Student: What surface does this nanobody cover on its target, the Bacillaceae protein annotated as "Pathogenicity locus"?

Tutor: Several helices and nearby loops, mixing aromatic, polar and charged side chains. All structures and binding changes here are computed by a predictive model, not measured.

Student: The target is: MAVFQEAPSIGPSLAEKIVNDLEIYDLNTMKNKKGGELFDQLEKQLGVWTDPCVEDQIRCLIYYANNPQSRKRWFDFTQERKAYRIKYGYPDSRPAKAWYEINES

The starting nanobody is: EVQLVESGGGLVQPGGSLRLSCAASDYIFDDLITGWYRQAPGKGREFVAAINPDGYTYYADSVKGRFTISRDNSKNTVYLQMNSLRAEDTAVYYCAATDLVFLRPAYWGQGTQVTVSS

Predicted structure:
Amino acid sequence: MAVFQEAPSIGPSLAEKIVNDLEIYDLNTMKNKKGGELFDQLEKQLGVWTDPCVEDQIRCLIYYANNPQSRKRWFDFTQERKAYRIKYGYPDSRPAKAWYEINES
Amino acid sequence: EVQLVESGGGLVQPGGSLRLSCAASDYIFDDLITGWYRQAPGKGREFVAAINPDGYTYYADSVKGRFTISRDNSKNTVYLQMNSLRAEDTAVYYCAATDLVFLRPAYWGQGTQVTVSS
């Protein structure tokens, strides 16, 4: 999975999930996506409560798709994500348990 | 390839404290959740604690209030402060690092022994 390799703050694992679980194959498609909505879709596919920094990475990728000269990193989007989630929350169907909680029993 | 090296294990009496360190060979904290697992003799490996790139922390219920995970980005090092140790905390403690979306850690240290005994 070499897709998105030139984007900042995205590693092979997240890139693979974006392709396989969200079915997004290029930056042009990313340009019109909404980060909070993509995170909710991805989290639903993963089936586990997912670390919030993943949304920041997705938001960073969308920004890069619209601004290919950007040097911003995932942490430049954390405040935007927090404000979004204060205002809009998460879906009611959000998974409750993280990956480390599922394997404990 | 990332290498993780644990240190700080040892023998301690019940109620005592230890501080474990995990030094990473490269800067990893922007892209990985780093944390600790432990394995007691004859048992499976269990999650202890983790810290994400933003500094958000995760703890197993069995250690909440007693253990604290932290990190020093300038030293590429994650720490586990273990207080109020009990005999059931006796285990080999492994540092681990995983991708933010992986269900399993990608990198493991060799482990450091913690023994809590009178």
């Amino acid at each position: 999975m070499a897709v998105f390799q030139e984007a900042p703050s995205i590693g092979p694992s997240l890139a693979e999930k974006i392709v396989n679980d969200l079915e997004i194959y290029d930056l042009n498609t990313m340009k019109n996506k909404k980060g909070g909505e993509l995170f909710d879709q991805l989290e639903k596919q993963l089936g586990v409560w997912t670390d919030p920094c993943v949304e920041d990475q997705i938001r960073c990728l969308i920004y890069y798709a619209n601004n290919p000269q950007s040097r911003k990193r995932w942490f430049d989007f954390t405040q935007e994500r927090k404000a979004y989630r204060i205002k809009y929350g998460y879906p009611d169907s959000r998974p409750a348990k993280a990956w480390y909680e599922i394997n404990e029993s | 390839e990332v290498q993780l090296v644990e240190s700080g294990g040892g023998l301690v009496q019940p109620g005592g404290s230890l501080r474990l360190s995990c030094a990473a060979s490269d800067y990893i904290f922007d892209d990985l959740i780093t944390g600790w697992y432990r394995q007691a003799p004859g048992k499976g490996r269990e999650f202890v604690a983790a810290i994400n790139p933003d500094g958000y922390t995760y703890y197993a219920d069995s250690v909440k209030g007693r253990f604290t995970i932290s990190r020093d980005n300038s030293k590429n090092t994650v720490y586990l402060q273990m207080n109020s140790l009990r005999a059931e905390d006796t285990a080999v403690y492994y540092c681990a690092a995983t991708d933010l979306v992986f269900l399993r850690p990608a990198y493991w240290g060799q482990g450091t022994q913690v023994t809590v005994s009178s």

Numbering is sequential along each chain, with no antibody scheme. Mutations are always in the binder. What about D54S and Y58W in CDR2? Asp54 touches target Trp74 and forms a salt bridge with Lys82; Tyr58 contacts target Trp49 and Tyr100 and hydrogen-bonds to Asp51.

Tutor: The pair is predicted to be deleterious. The variant cannot be placed reliably, but losing both a charge and a hydroxyl may matter.

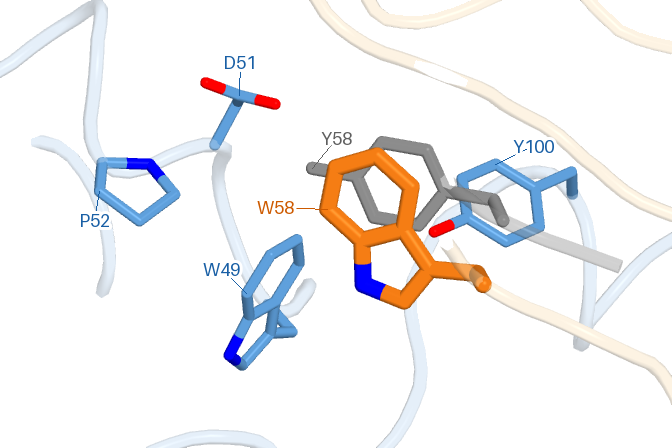
Y58W near target Trp49, Asp51 and Tyr100, with the old side chain gray, the new orange and the target blue. Here and below, any dashes link polar atoms that lie close in one sampled model; a bond that most other predictions lack is treated as absent in the text.

Student: And N52Y, P53V and D99Q? Asn52 hydrogen-bonds to target Asp51, Pro53 meets Cys53 and Trp74, and CDR3's Asp99 hydrogen-bonds to Ser13.

Tutor: Predicted binding is sharply reduced, with no dependable pose. Tyrosine may be too bulky to replace asparagine's hydrogen bond.

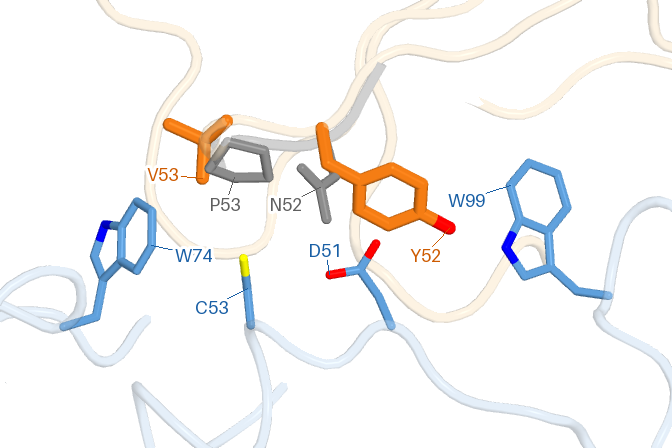
N52Y and P53V, overlaid on the earlier pose, near target Asp51, Cys53 and Trp74.

Student: What of D31S, T98I and L103Q? CDR1's Asp31 grazes target Gln57 and Arg73. In CDR3, Thr98 has no stable partner and Leu103 brushes target Trp99.

Tutor: This variant comes out far ahead in the prediction and becomes the current lead. Ser31 has no lasting contact, but Ile98 and Gln103 both meet target Trp99, and Gln103 hydrogen-bonds to Thr50 and Asp51's backbone. Binder Tyr56 also reaches target Trp49. Covering a tryptophan while pairing with the polar loop plausibly helps, though credit is shared.

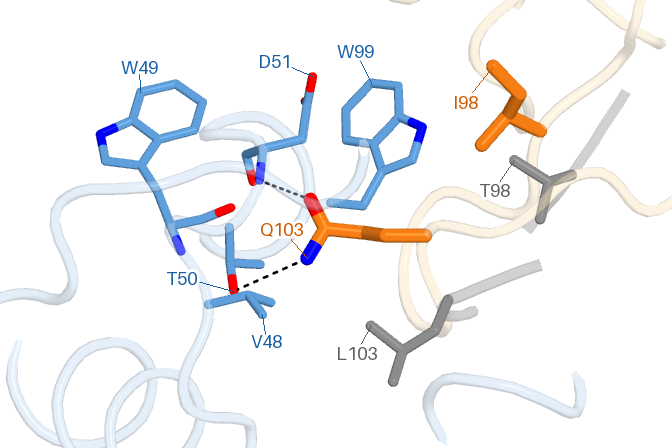
L103Q and T98I near target Thr50, Asp51 and Trp99.

Student: How about N52I, L100F and F102L? Asn52 and Leu100 contact target Asp51, while Phe102 lies against Ser13, Glu16 and Lys17.

Tutor: They are predicted to be strongly deleterious, leaving the pose uncertain. Isoleucine cannot make Asn52's hydrogen bond, which is one possible cause.

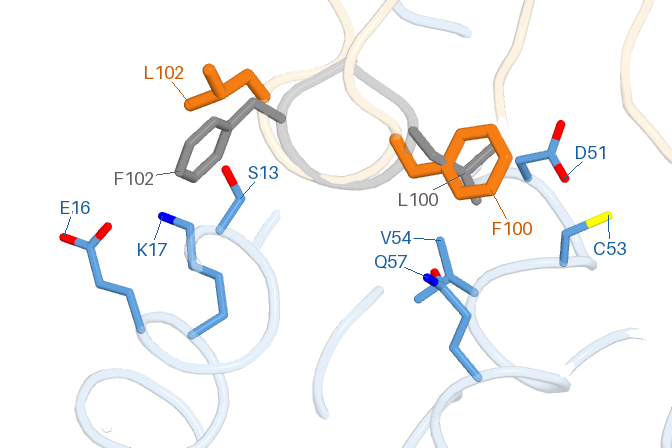
L100F and F102L near target Ser13, Glu16, Lys17 and Asp51.

Student: And Y56V with Q103M? Tyr56 rests on target Trp49; Gln103 touches Trp99 and bonds to Thr50 and Asp51's backbone.

Tutor: Predicted binding is reduced. Val56 loses contact, and Met103 touches target Val48 and Trp99 without those hydrogen bonds. Binder Tyr37 also loses its bond to Trp99. Nonpolar contact seems a poor substitute here.

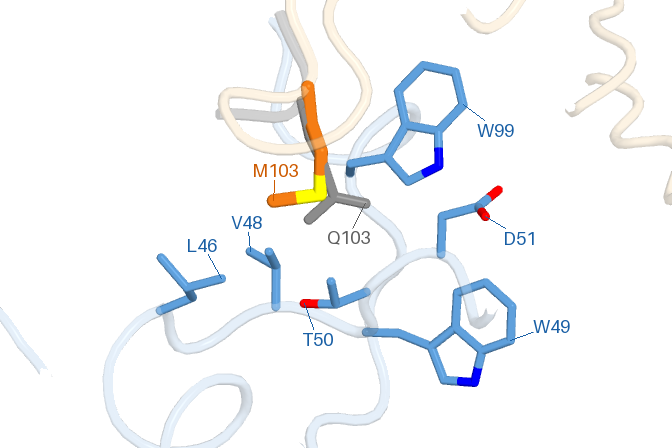
Q103M near target Val48, Thr50, Asp51 and Trp99.

Student: What about D54P and Y56I? Asp54 now pairs with target Arg81 and Lys82, and Tyr56 with Trp49.

Tutor: The variant falls behind in the prediction. Pro54 meets target Cys53 and Trp74, and Ile56 meets Pro52, which apparently cannot repay the lost salt bridges and aromatic contact.

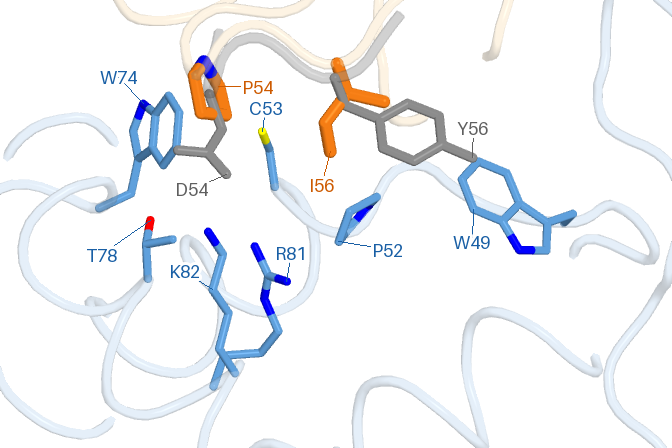
D54P and Y56I near target Trp49, Pro52, Trp74, Arg81 and Lys82.

Student: Consider D30L, D99W and F102M. CDR1's Asp30 has a salt bridge to target Arg73 and a backbone hydrogen bond to Trp74. Asp99 bonds to Ser13, and Phe102 covers Ser13, Glu16 and Lys17.

Tutor: Predicted binding is essentially unchanged, so the current lead stays. Leu30 skims target Trp74 and Phe75, the binder's new Trp99 finds no steady partner, and Met102 keeps only Ser13. The lost contacts may be dispensable, or the effects may cancel.

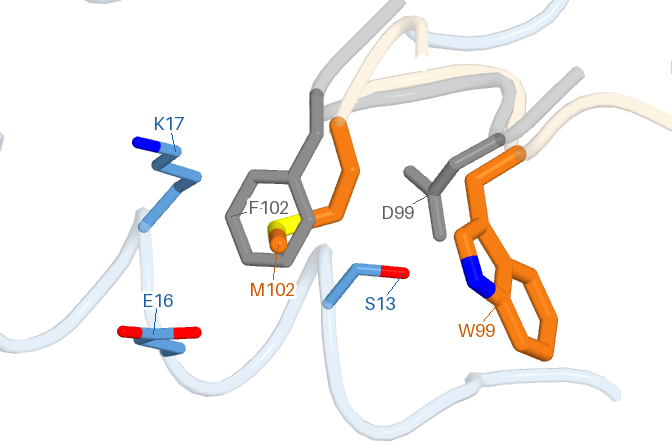
F102M and D99W near target Ser13, Glu16 and Lys17.

Student: And I33S with V101A? Ile33 in CDR1 touches target Asp51 and Trp99; Val101 nestles among Ser13, Leu14, Lys17 and Val54.

Tutor: These come out far behind in the prediction, without a trustworthy pose. Shrinking both hydrophobic side chains could leave gaps.

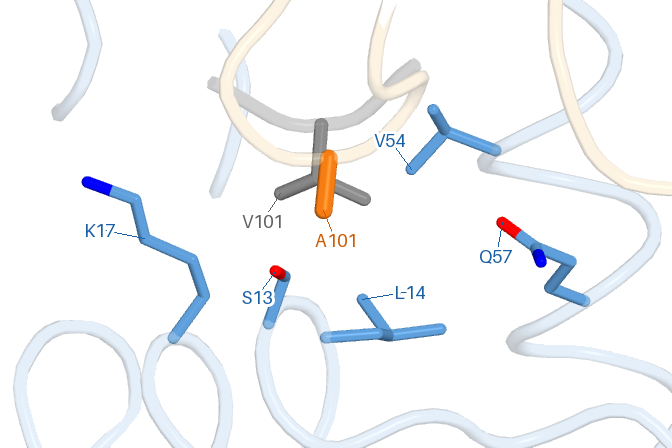
V101A near target Ser13, Leu14, Lys17 and Val54.

Student: What about I33M, Y58W and Y59S? Ile33 meets target Asp51 and Trp99. Tyr58 bonds to Asp51 amid Trp49, Trp99 and Tyr100, which Tyr59 just brushes.

Tutor: Predicted binding drops steeply, and the placement is unclear. Both variants with Y58W fare poorly, suggesting that tyrosine's size and hydroxyl suit this spot, though neither isolates it.

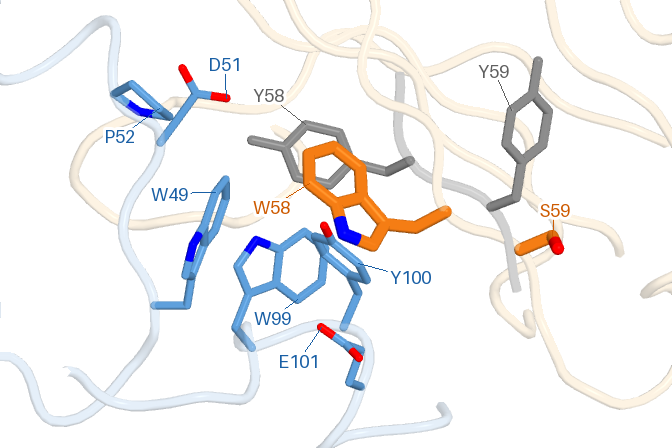
Y58W and Y59S near target Trp49, Asp51, Trp99 and Tyr100.

Student: And D54S with F102H? Asp54 pairs with target Arg81 and Lys82; Phe102 spans Ser13, Glu16 and Lys17.

Tutor: The combination is predicted to be deleterious. Ser54 only grazes target Trp74, and His102 retains just Ser13. Methionine's similar retreat was tolerated, so the missing salt bridges are the likelier cause.

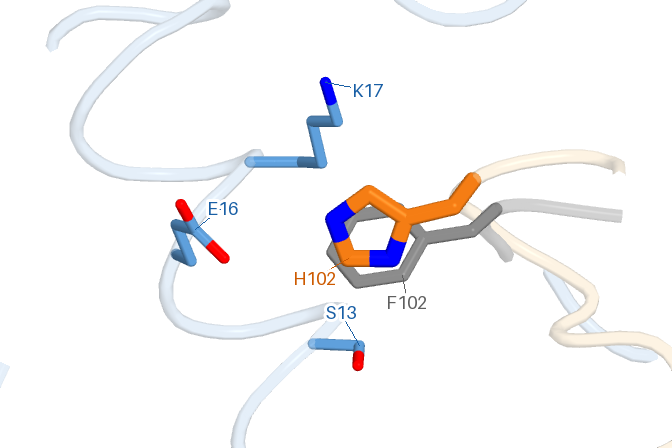
F102H near target Ser13, Glu16 and Lys17.

Student: How do D30Q, Y56Q and Q103M fare? The old residues engage target Arg73 and Trp74, Trp49, and Thr50, Asp51 and Trp99, respectively.

Tutor: Far behind in the prediction. Gln30 keeps only the backbone bond to target Trp74, Gln56 loses contact, and Met103 touches Asp51 and Trp99 without hydrogen bonding. Replacing Tyr56 and Gln103 together again looks costly.

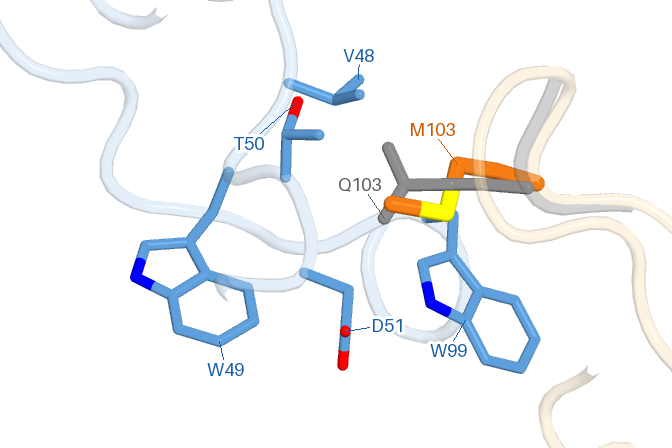
Q103M near target Thr50, Asp51 and Trp99.

Student: What of D30E and L100I? Asp30 holds target Arg73 and Trp74, and Leu100 leans on Asp51.

Tutor: Predicted binding is improved, making this the current lead. Glu30 merely skims target Gly11 and Gln57, while Ile100 adds Val54 to its Asp51 contact. Isoleucine's branching may fit better, although binder Ile33 and Pro53 lose contacts and neither mutation is isolated.

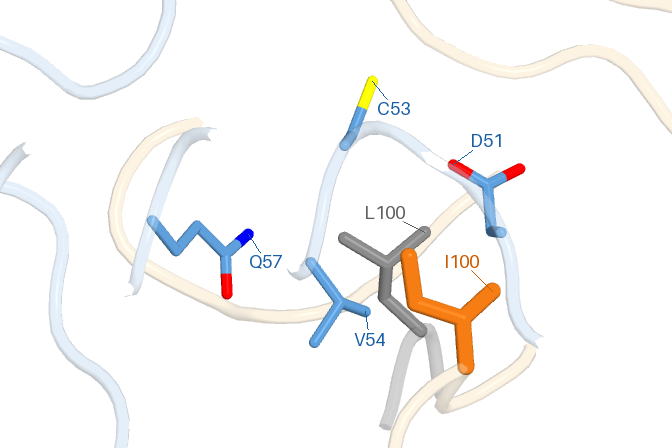
L100I near target Asp51 and Val54.

Student: And S31N, Y56S and F102K? Ser31 now hydrogen-bonds to target Gln57, Tyr56 meets Trp49, and Phe102 meets Ser13, Glu16 and Lys17.

Tutor: They are predicted to be highly deleterious. Lys102 keeps target Ser13 and gains a salt bridge to Glu16, but Asn31 loses the hydrogen bond and Ser56 loses contact. Binder Tyr37 and Tyr58 also release target Trp99. One charge pair seemingly cannot offset all that.

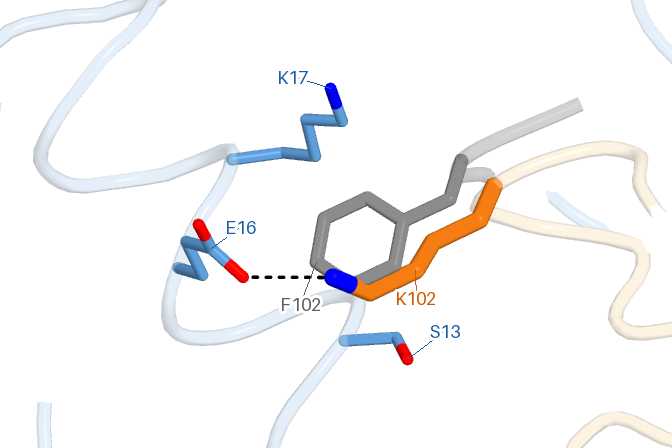
F102K near target Ser13, Glu16 and Lys17.

Student: What about I33N, Y59T and V101L? Ile33 now grazes target Asp51 and Trp99, Tyr59 grazes Tyr100, and Val101 sits among Ser13, Leu14, Lys17 and Val54.

Tutor: Predicted binding is greatly reduced, with no convincing pose. Valine's niche may accept neither smaller nor larger residues, but Ile33 changes in both tests.

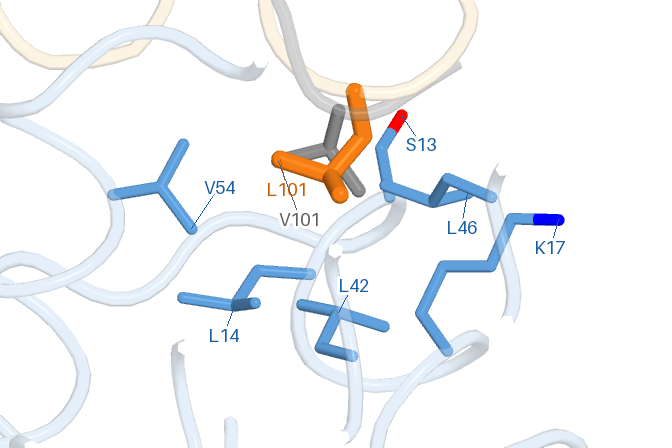
V101L near target Ser13, Leu14, Lys17 and Val54.

Student: And I98T, D99P and F102V? Ile98 touches target Trp99, Asp99 bonds to Ser13, and Phe102 covers Ser13, Glu16 and Lys17.

Tutor: This variant comes out behind in the prediction. Thr98 still reaches target Trp99, Pro99 has no stable partner, and Val102 hardly reaches Ser13. Framework Tyr37 and Phe47 lose Trp99, perhaps because an altered CDR3 shifts the binder.

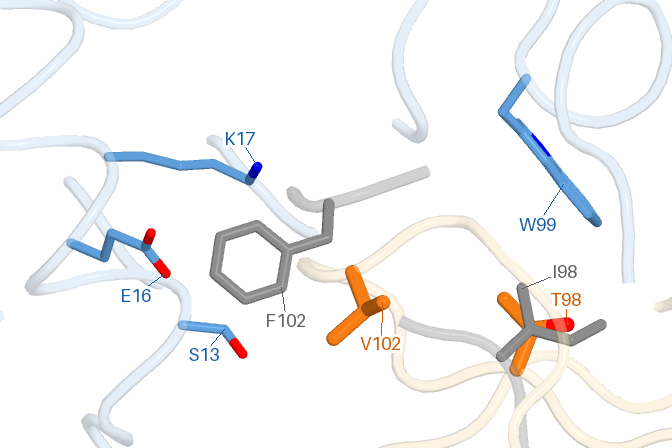
F102V and I98T near target Ser13, Glu16, Lys17 and Trp99.

Student: What about L32Y and T34V in CDR1, with A106D in CDR3? None of the old residues steadily touches the target.

Tutor: The trio is predicted to be beneficial and becomes the current lead. The new residues make no steady contact either. Binder Ile33 regains target Asp51 and Trp99, and Gln103 bonds to Asp51's backbone while losing Thr50. The contacts don't clearly explain the gain; loop shape may contribute.

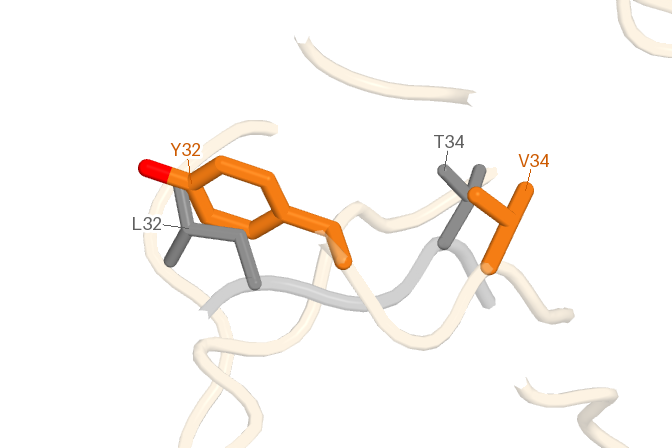
L32Y and T34V, with no target residue close enough to draw.

Student: And P53A with I100D? Pro53 touches target Trp74, and Ile100 touches Asp51.

Tutor: Predicted binding is reduced. Ala53 keeps target Trp74. Asp100 meets Val54 and hydrogen-bonds to Gln57, but sits close to the like-charged Asp51, so repulsion is a likely cause.

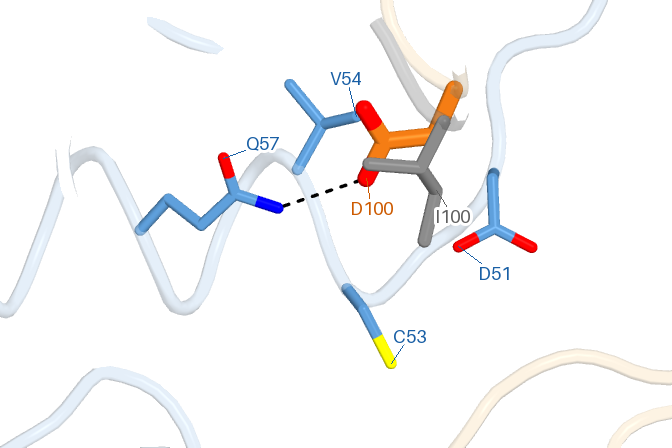
I100D near target Asp51, Val54 and Gln57.

Student: Which design is best overall?

Tutor: The one carrying D30E, D31S, L32Y, T34V, T98I, L100I, L103Q and A106D, with predicted binding far above the start and a confidently modelled interface.

Its sequence is: EVQLVESGGGLVQPGGSLRLSCAASDYIFESYIVGWYRQAPGKGREFVAAINPDGYTYYADSVKGRFTISRDNSKNTVYLQMNSLRAEDTAVYYCAAIDIVFQRPDYWGQGTQVTVSS

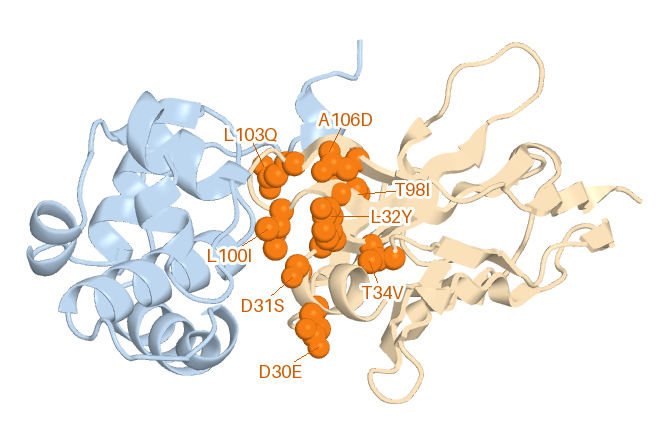
The final complex, target pale blue and binder pale orange, with side chains changed from the start as orange spheres.

Student: So what does this target want from a binder?

Tutor: The predictions favor surrounding target Trp49, Trp99 and Tyr100 with aromatic and hydrophobic side chains: binder Ile33, Tyr37, Phe47, Tyr56, Tyr58 and Ile98. Target Asp51 suits uncharged hydrogen-bond donors, namely binder Asn52, Tyr58 and, at its backbone, Gln103, with nonpolar Ile100 alongside.

They also favor an acid at binder position 54, facing target Arg81 and Lys82, and a compact Val101 against Leu14. Binder Glu30 ends up paired with target Arg73, but positions 30, 99 and 102 appear more forgiving.

Since mutations always come in groups, these preferences are inferences. The predictions argue against an acid beside target Asp51, removing binder Tyr56 or Asp54, resizing Val101, and giving up the hydrogen bonds of Asn52, Tyr58 or Gln103.